# Mutating a nanobody against a DUF4398 domain-containing protein

A lone histidine supplied the only aromatic ring in this binding site, a mostly helical surface where small and aliphatic side chains lay among charged residues and glutamines. The target was a DUF4398 domain-containing protein from Pseudomonadaceae, possibly just one domain of it, and the binder was a 121-residue nanobody.

Target sequence: MGCTSADPAPTAQMELSEQALAQAQTIVGDTPSVLLEAAVHKLVLAREKMAQRDFRAARMLAEQAELDARLAEVRVINEKQGLAITQLNRQIKSVRRELESLQ

Starting nanobody: QVQLVETGGGSVQAGDSLTLSCAASERIDSLAIIGWYRQVPGKEREPVAALLVKGGSPNYADSVEGRFTISRDNAKNTMYLRMSSLKPEDTAVYYCAALGPTSPGSAVRYWGQGTQVTVSS

Computed backbone of the complex, before any changes:
């Protein structure tokens, strides 16, 4: 039977998760985000598990928090890109109308 | 480069209330997350409360839910922890903490020096 390595404290994952949340909060700004709130909640739980030395649970919660934060960021980026596409289509339509009126 | 300084700790009796303050050297609204941690000698530092600066509901550890309230006053660059219905197991050194916004490559975490809270039976 091979010894599993002791589950190490997931310090690196905790740092990645905090970085992802801070970055996502910058992108999302003042808009309420259920995903960012979920990410904060999972980080609080992960820190509790760290204090209890339940490092497997802490790592899983931290990974989930990172994913929630990155999804919140991607949602906002996609919404902004969708609005930009809509605005470009309006400009194209307006130019077409002007060209048609010259005929 | 954010300095955090806790005040308001002290000795109280079980059932009492106590409010901790944490003054920040820079604007709190430039941070991502603010919060409080505590540490009992011989144990790991554990979270108590956390808050997304730009909205959202506070998050609390299960052991303090319903008894503790995190808040802030952005104009004074101060965050607070109101602790009510204190129990002897709340005895610890309390630290305020903050996570700064991401600069290229990293988020920066800041800690205060801690303030002692002692709750006697």
């Amino acid at each position: 039977m091979g010894c599993t390595s002791a589950d190490p404290a997931p310090t690196a994952q905790m740092e990645l998760s905090e970085q992802a949340l801070a970055q996502a909060q910058t992108i999302v700004g003042d808009t309420p985000s259920v995903l960012l709130e979920a990410a904060v909640h999972k980080l609080v739980l992960a820190r509790e598990k760290m204090a209890q030395r339940d490092f497997r649970a802490a790592r899983m919660l931290a990974e989930q928090a990172e994913l929630d934060a990155r999804l919140a960021e991607v949602r906002v980026i996609n919404e902004k890109q969708g609005l930009a596409i809509t605005q470009l289509n309006r400009q194209i339509k307006s130019v077409r109308r002007e060209l048609e009126s010259l005929q | 480069q954010v300095q955090l300084v806790e005040t308001g700790g002290g000795s109280v009796q079980a059932g009492d209330s106590l409010t901790l303050s944490c003054a920040a050297s820079e604007r709190i609204d430039s941070l991502a997350i603010i919060g409080w941690y505590r540490q009992v000698p011989g144990k790991e530092r554990e979270p108590v409360a956390a808050l997304l600066v730009k909205g959202g509901s506070p998050n609390y550890a299960d052991s303090v839910e319903g008894r503790f309230t995190i808040s802030r006053d952005n104009a004074k660059n101060t965050m607070y922890l109101r602790m009510s219905s204190l129990k002897p197991e709340d005895t610890a050194v309390y630290y305020c903490a903050a996570l700064g916004p991401t600069s290229p490559g990293s988020a920066v975490r800041y800690w205060g020096q801690g303030t002692q809270v002692t709750v006697s039976s």

Every structure and binding change here was computed, reflecting how a structure prediction model judged each variant's interface, and none was measured. Residues are numbered sequentially along each chain, without an antibody numbering scheme.

In the starting model, the nanobody's CDR1 and CDR3 met the target's helix from Glu18 to Gln23, while CDR2 reached its Gln25, Asp30, Leu36, Val40 and His41. The framework also took part, lying against the target between Val44 and Arg53. Each candidate carried one mutation and was compared with the baseline, the best design up to that point.

## I33Y

I33Y in CDR1 sharply reduced predicted binding. The nanobody's Ile33 had rested against the target's Leu21, a natural pairing of aliphatic side chains. With tyrosine, the model could not place the nanobody reliably, so there were no new contacts to read. The long, polar-tipped ring probably fitted this hydrophobic spot poorly.

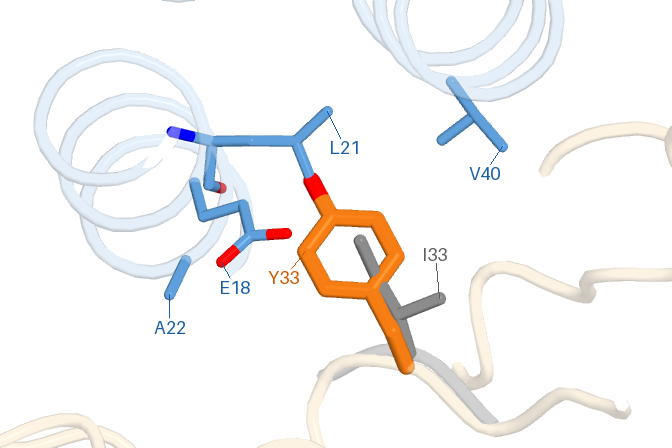
I33Y laid onto the baseline pose, with the old side chain gray, the new one orange and the target's Glu18, Leu21, Ala22 and Val40 blue. Only one of the repeated predictions is pictured each time, with dashes for its possible hydrogen bonds; the description keeps to bonds found in a majority of the models.

## S57R

With S57R in CDR2, predicted binding was essentially unchanged. Serine had only grazed the target's Glu37, and arginine did the same, forming no salt bridge despite the opposite charges. Elsewhere, the nanobody's Ala107 gained a backbone hydrogen bond to the target's Gln19, with no evident benefit. The starting design remained the baseline.

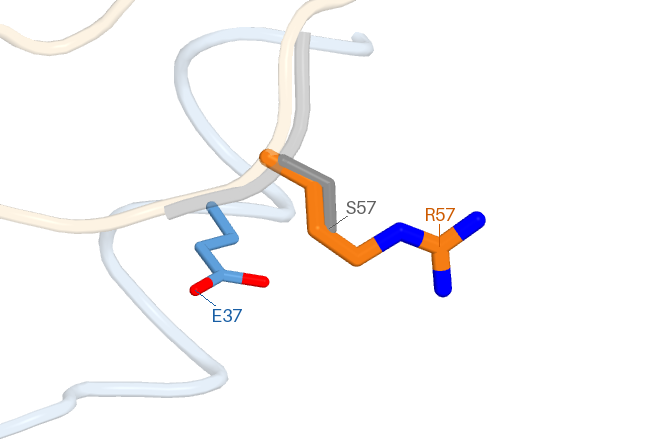
S57R beside the target's Glu37.

## G56D

G56D, one position earlier in CDR2, was predicted to be severely damaging. Gly56 had sat at the edge of contact with the target's Glu37, and the mutant had no dependable binding geometry. Aspartate may have been repelled by that glutamate, or the loop may have needed a backbone shape that glycine adopts more easily.

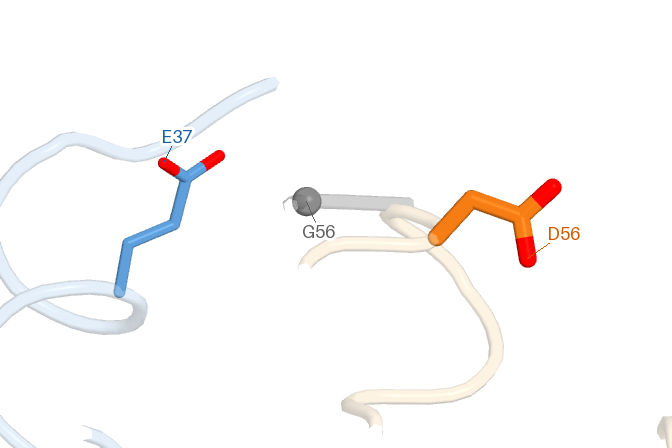
G56D laid onto the baseline pose near the target's Glu37.

## N59L

Predicted affinity fell steeply with N59L. In CDR2, Asn59 had lain against the target's Val40 and His41 and formed a hydrogen bond to the histidine. Leucine is similar in size, but its side chain cannot hydrogen-bond. Losing that polar partnership plausibly explained why the docking became uncertain.

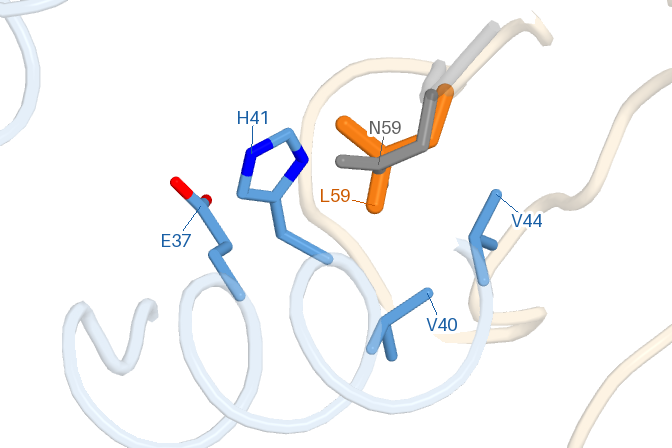
N59L with the target's Glu37, Val40, His41 and Val44.

## L31P

The L31P candidate was far less likely to bind, by the model. Leu31 in CDR1 had made no consistent contact with the target, so the contacts did not explain why the mutant lacked a settled pose. Proline restricts the backbone and may have displaced the neighboring Ala32 and Ile33, which did touch the target.

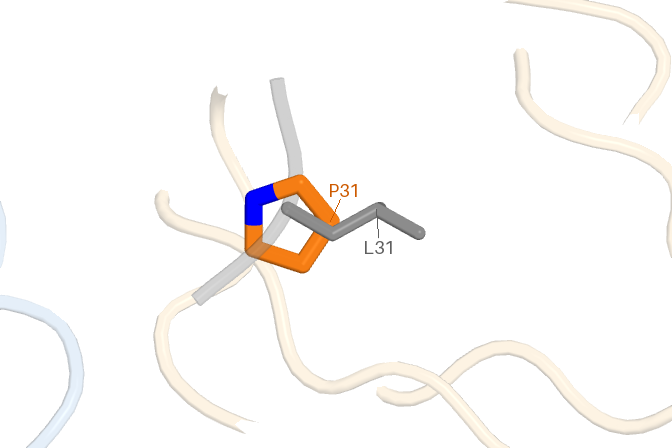
L31P, with no target residue close enough to be drawn.

## A32L

A32L was predicted to bind more weakly. The nanobody's Ala32 had met the target's Ala22, methyl against methyl, and no trustworthy arrangement emerged with leucine. An alanine on a helix leaves only a shallow recess, and leucine may have reached too far to sit in it.

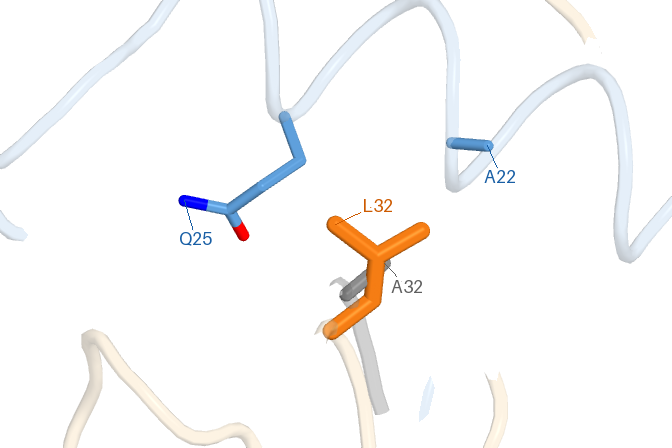
A32L facing the target's Ala22 and Gln25.

## G100A

G100A in CDR3 improved predicted binding and became the baseline. Gly100 had brushed the target's Ala22, while the new alanine made no persistent target contact. Further along the loop, however, the nanobody's Gly105 gained a backbone hydrogen bond to the target's Gln23. The benefit therefore looked indirect, perhaps because alanine narrowed the range of shapes open to CDR3.

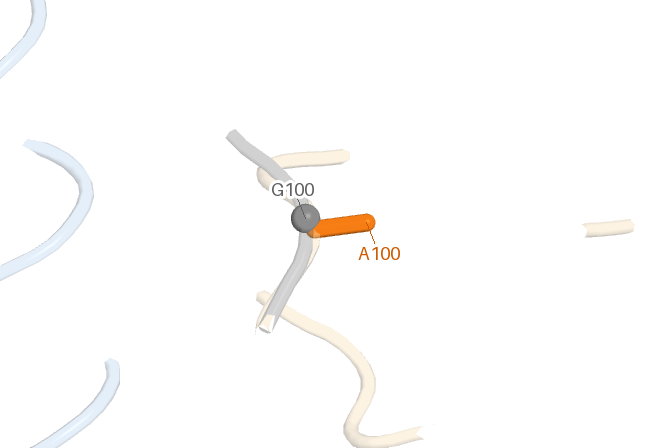
G100A, with no target residue near enough to be shown.

## L52F

On the G100A baseline, L52F caused a large drop in predicted affinity. Leu52 in CDR2 had nestled against the target's Gln25, Leu36 and Val40, and the phenylalanine version could not be docked with confidence. Both side chains are hydrophobic, so the likelier problem was shape, with a broad, flat ring replacing a smaller branched tip.

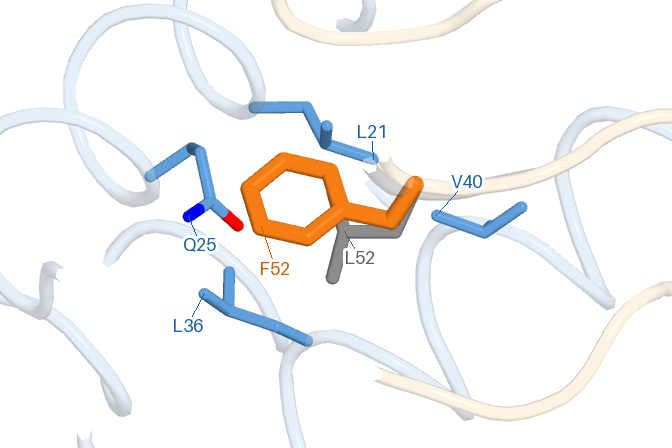
L52F laid onto the baseline pose among the target's Leu21, Gln25, Leu36 and Val40.

## A32V

A32V was predicted to be advantageous and was carried forward with G100A. Valine kept alanine's contact with the target's Ala22 and also reached its Gln25. Being shorter than leucine, it may have filled the recess without crowding it, although leucine had been tried before G100A was present.

The surrounding contacts shifted too. The nanobody's Lys54 regained the salt bridge to the target's Asp30 seen in the starting model, and its Ala107 made a backbone hydrogen bond to the target's Gln19. Meanwhile, Leu52 lost touch with the target's Gln25, and Gly105 lost its bond to the target's Gln23.

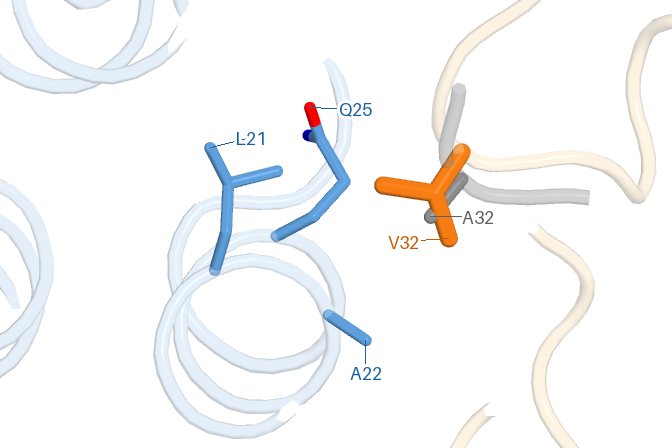
A32V with the target's Leu21, Ala22 and Gln25.

## L52F on G100A+A32V

Tried on the new baseline, L52F was again predicted to bind far more weakly. Leu52 now touched just the target's Leu36 and Val40, yet phenylalanine still left the binding mode unresolved. Losing the Gln25 contact had apparently not made this position any more suitable for a ring.

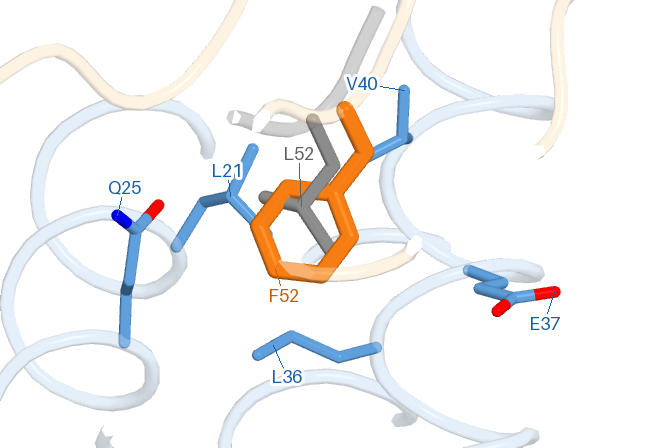
L52F with the target's Leu21, Gln25, Leu36, Glu37 and Val40.

## P101F

Predicted binding was greatly reduced by P101F in CDR3. Pro101 had no regular partner on the target, and the mutant gave no reliable complex, so the contacts offered no explanation. Proline may have been holding the loop in shape, or phenylalanine may have crowded the nearby target helix.

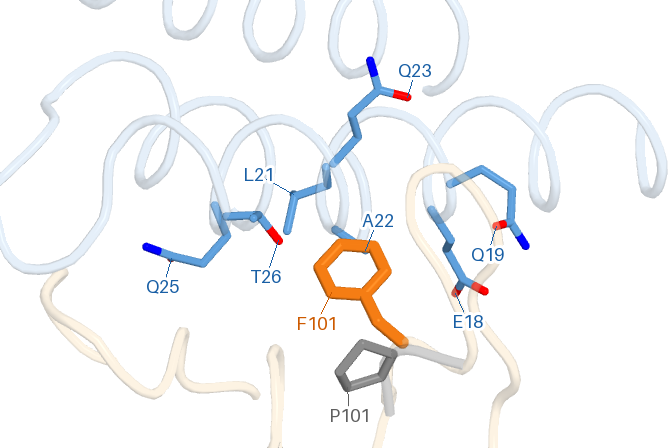
P101F laid onto the baseline pose beside the target's Glu18, Gln19, Leu21, Ala22, Gln23, Gln25 and Thr26.

## L99S

L99S made the nanobody much less likely to bind, by the model. Leu99 in CDR3 had leaned on the target's Glu18, a residue whose charged tip sits on a nonpolar stalk. With serine, the nanobody's position became doubtful. The small polar side chain probably could not reproduce leucine's close hydrophobic fit.

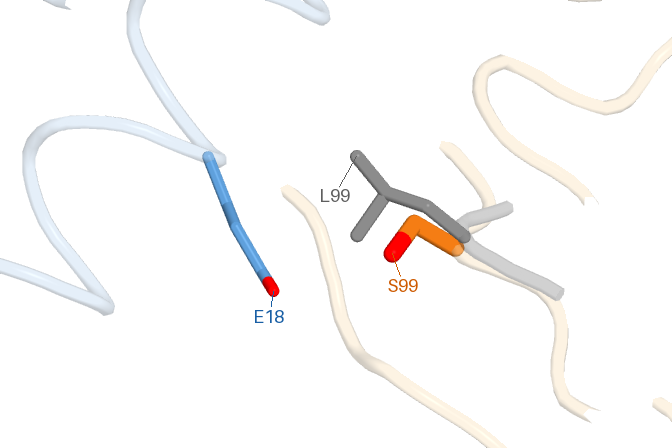
L99S next to the target's Glu18.

## L99M

L99M was also predicted to be strongly damaging. Methionine retained roughly the bulk and hydrophobicity that leucine had set against the target's Glu18, but it produced no convincing pose. Together with serine, this suggested that the position depended on leucine's branched shape, which a flexible, unbranched chain could not replace.

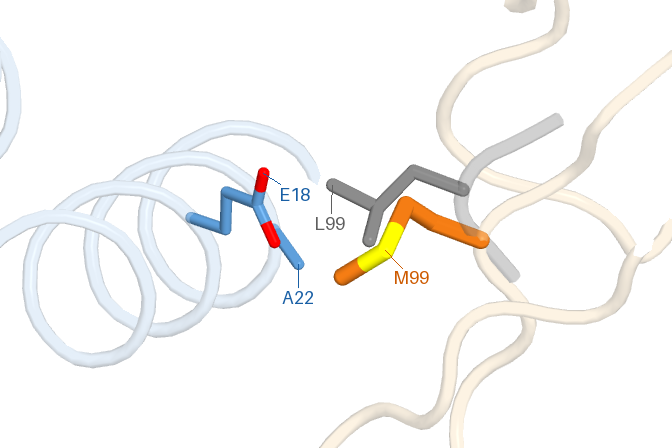
L99M with the target's Glu18 and Ala22.

## R109Y

Predicted affinity rose with R109Y, which joined G100A+A32V in the baseline. Arg109 in CDR3 had formed a salt bridge with the target's Glu18, but it also pressed against the target's Arg47, putting positive charges close together. Tyrosine gave up the salt bridge and lay against both residues. Relief of the repulsion, along with a ring suited to resting on long side chains, probably outweighed the lost ion pair.

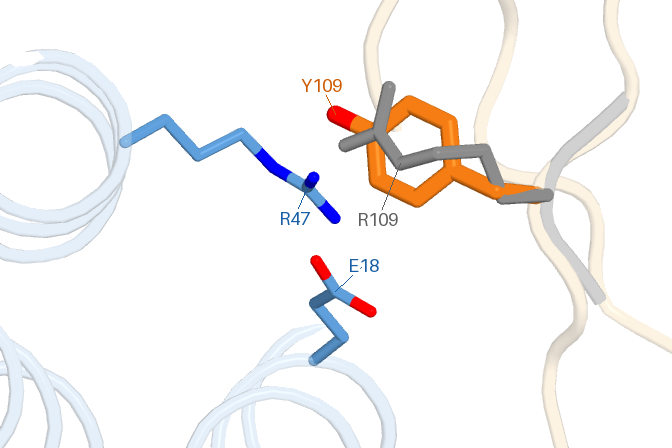
R109Y with the target's Glu18 and Arg47.

## S106G

S106G in CDR3 was predicted to be tolerated, with no real change in either direction. Serine had made only glancing contact with the target's Gln19, and glycine skimmed both that residue and the target's Ala22. The hydroxyl seemed to contribute little, and the baseline kept its serine.

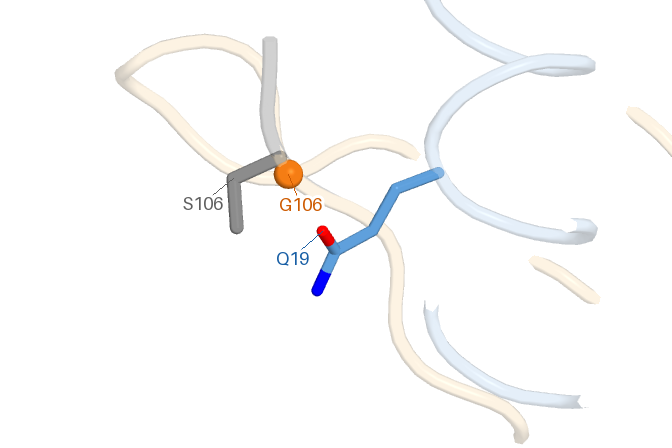
S106G near the target's Gln19.

## L52V

With L52V, predicted affinity fell a long way. In this baseline, Leu52 contacted the target's Leu36, Glu37 and Val40, whereas the valine mutant had no well-defined placement. Valine was probably too short to span the patch. Since the larger phenylalanine had also fared badly, the position appeared to need leucine's particular size and shape.

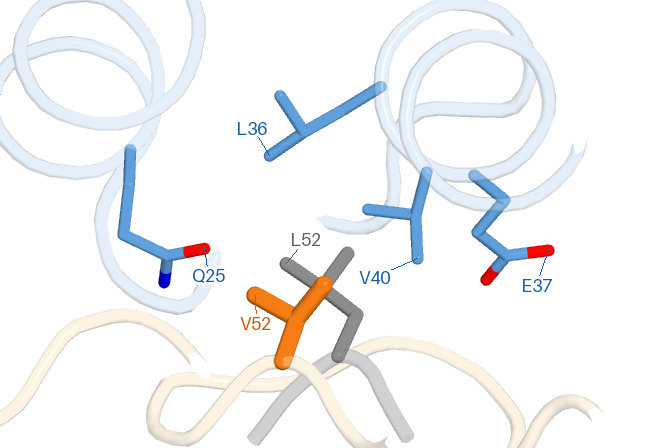
L52V with the target's Gln25, Leu36, Glu37 and Val40.

## I33R

The I33R candidate was predicted to bind much more weakly. Ile33 by now sat against the target's Leu21 and Val40, and arginine left the model unsure how the proteins met. Like tyrosine earlier, it brought a long side chain with a polar end to a spot that seemed to suit a compact hydrophobic one.

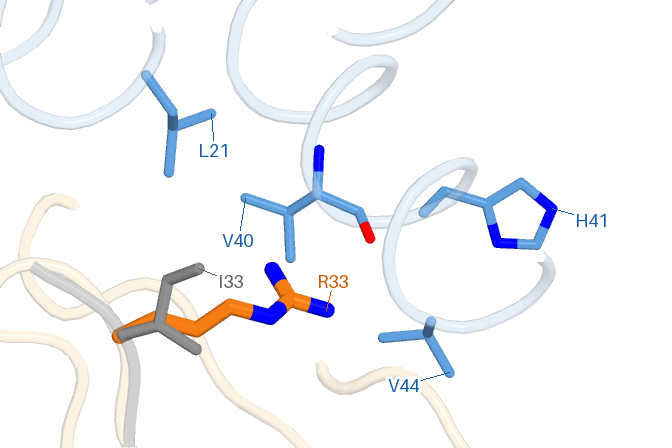
I33R laid onto the baseline pose near the target's Leu21, Val40, His41 and Val44.

## K54T

K54T in CDR2 reduced predicted binding substantially. Lys54 had run alongside the target's Gln25 and formed a salt bridge with Asp30 in a target loop. Threonine kept the Gln25 contact but, being short and neutral, lost the salt bridge. That pointed to the charge pair as an important part of the modelled interface.

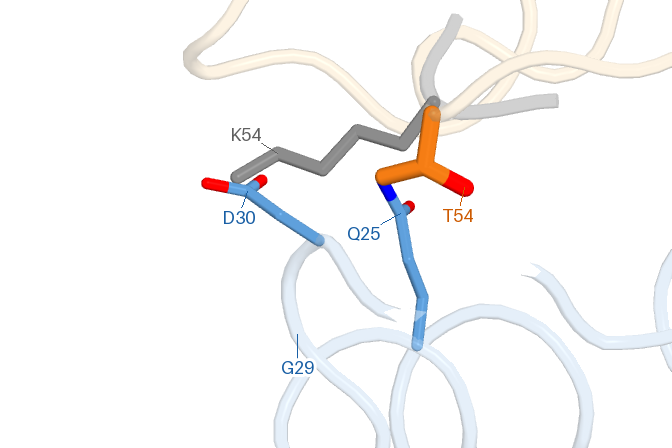
K54T with the target's Gln25, Gly29 and Asp30.

## The resulting design and what the target favored

The best design overall was A32V+G100A+R109Y. It was predicted to bind far more tightly than the starting nanobody, and its interface was modelled with confidence.

Final nanobody: QVQLVETGGGSVQAGDSLTLSCAASERIDSLVIIGWYRQVPGKEREPVAALLVKGGSPNYADSVEGRFTISRDNAKNTMYLRMSSLKPEDTAVYYCAALAPTSPGSAVYYWGQGTQVTVSS

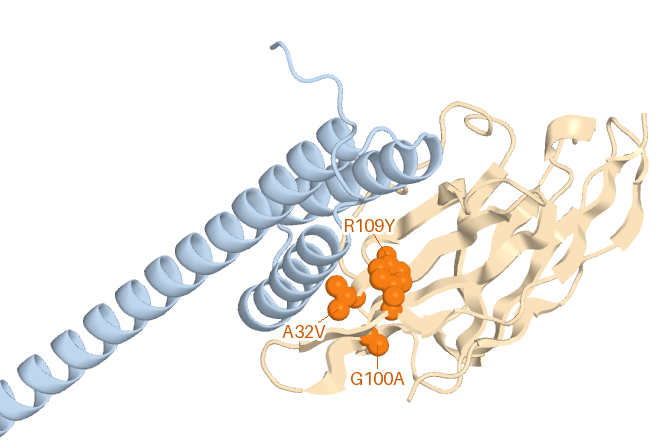
The whole final complex, with the target pale blue, the nanobody pale orange and the side chains that differ from the start as orange spheres.

The predictions favored closely fitted aliphatic side chains at the center of the interface. The nanobody's Val32 met the target's Leu21, Ala22 and Gln25, Ile33 met its Leu21 and Val40, Leu52 covered its Leu36, Glu37 and Val40, and Leu99 rested on its Glu18. Hydrophobicity alone seemed insufficient, since leucine at 32, phenylalanine or valine at 52 and methionine at 99 all lowered predicted binding.

Around that center, the model preferred a long positive side chain at nanobody position 54 for the target's Asp30, and a hydrogen-bonding one at 59 for its His41. Where the target's Glu18 and Arg47 lay together, a neutral aromatic ring at 109 did better than arginine. The framework's Tyr37, Glu44 and Pro47 completed the interface, with Tyr37 hydrogen-bonded to the target's Arg47 and Glu44 paired with its Arg53, but these were never mutated.

In the loops, the predictions favored alanine at 100, proline at 101 and glycine at 56, whose backbone hydrogen-bonded to the target's Glu37 in the final model. Positions 57 and 106 accepted the substitutions tried, without gain. The changes to avoid, by the model, were long polar or charged residues at 33, an acid at 56, proline at 31, and any loss of the polar partners for the target's Asp30 and His41.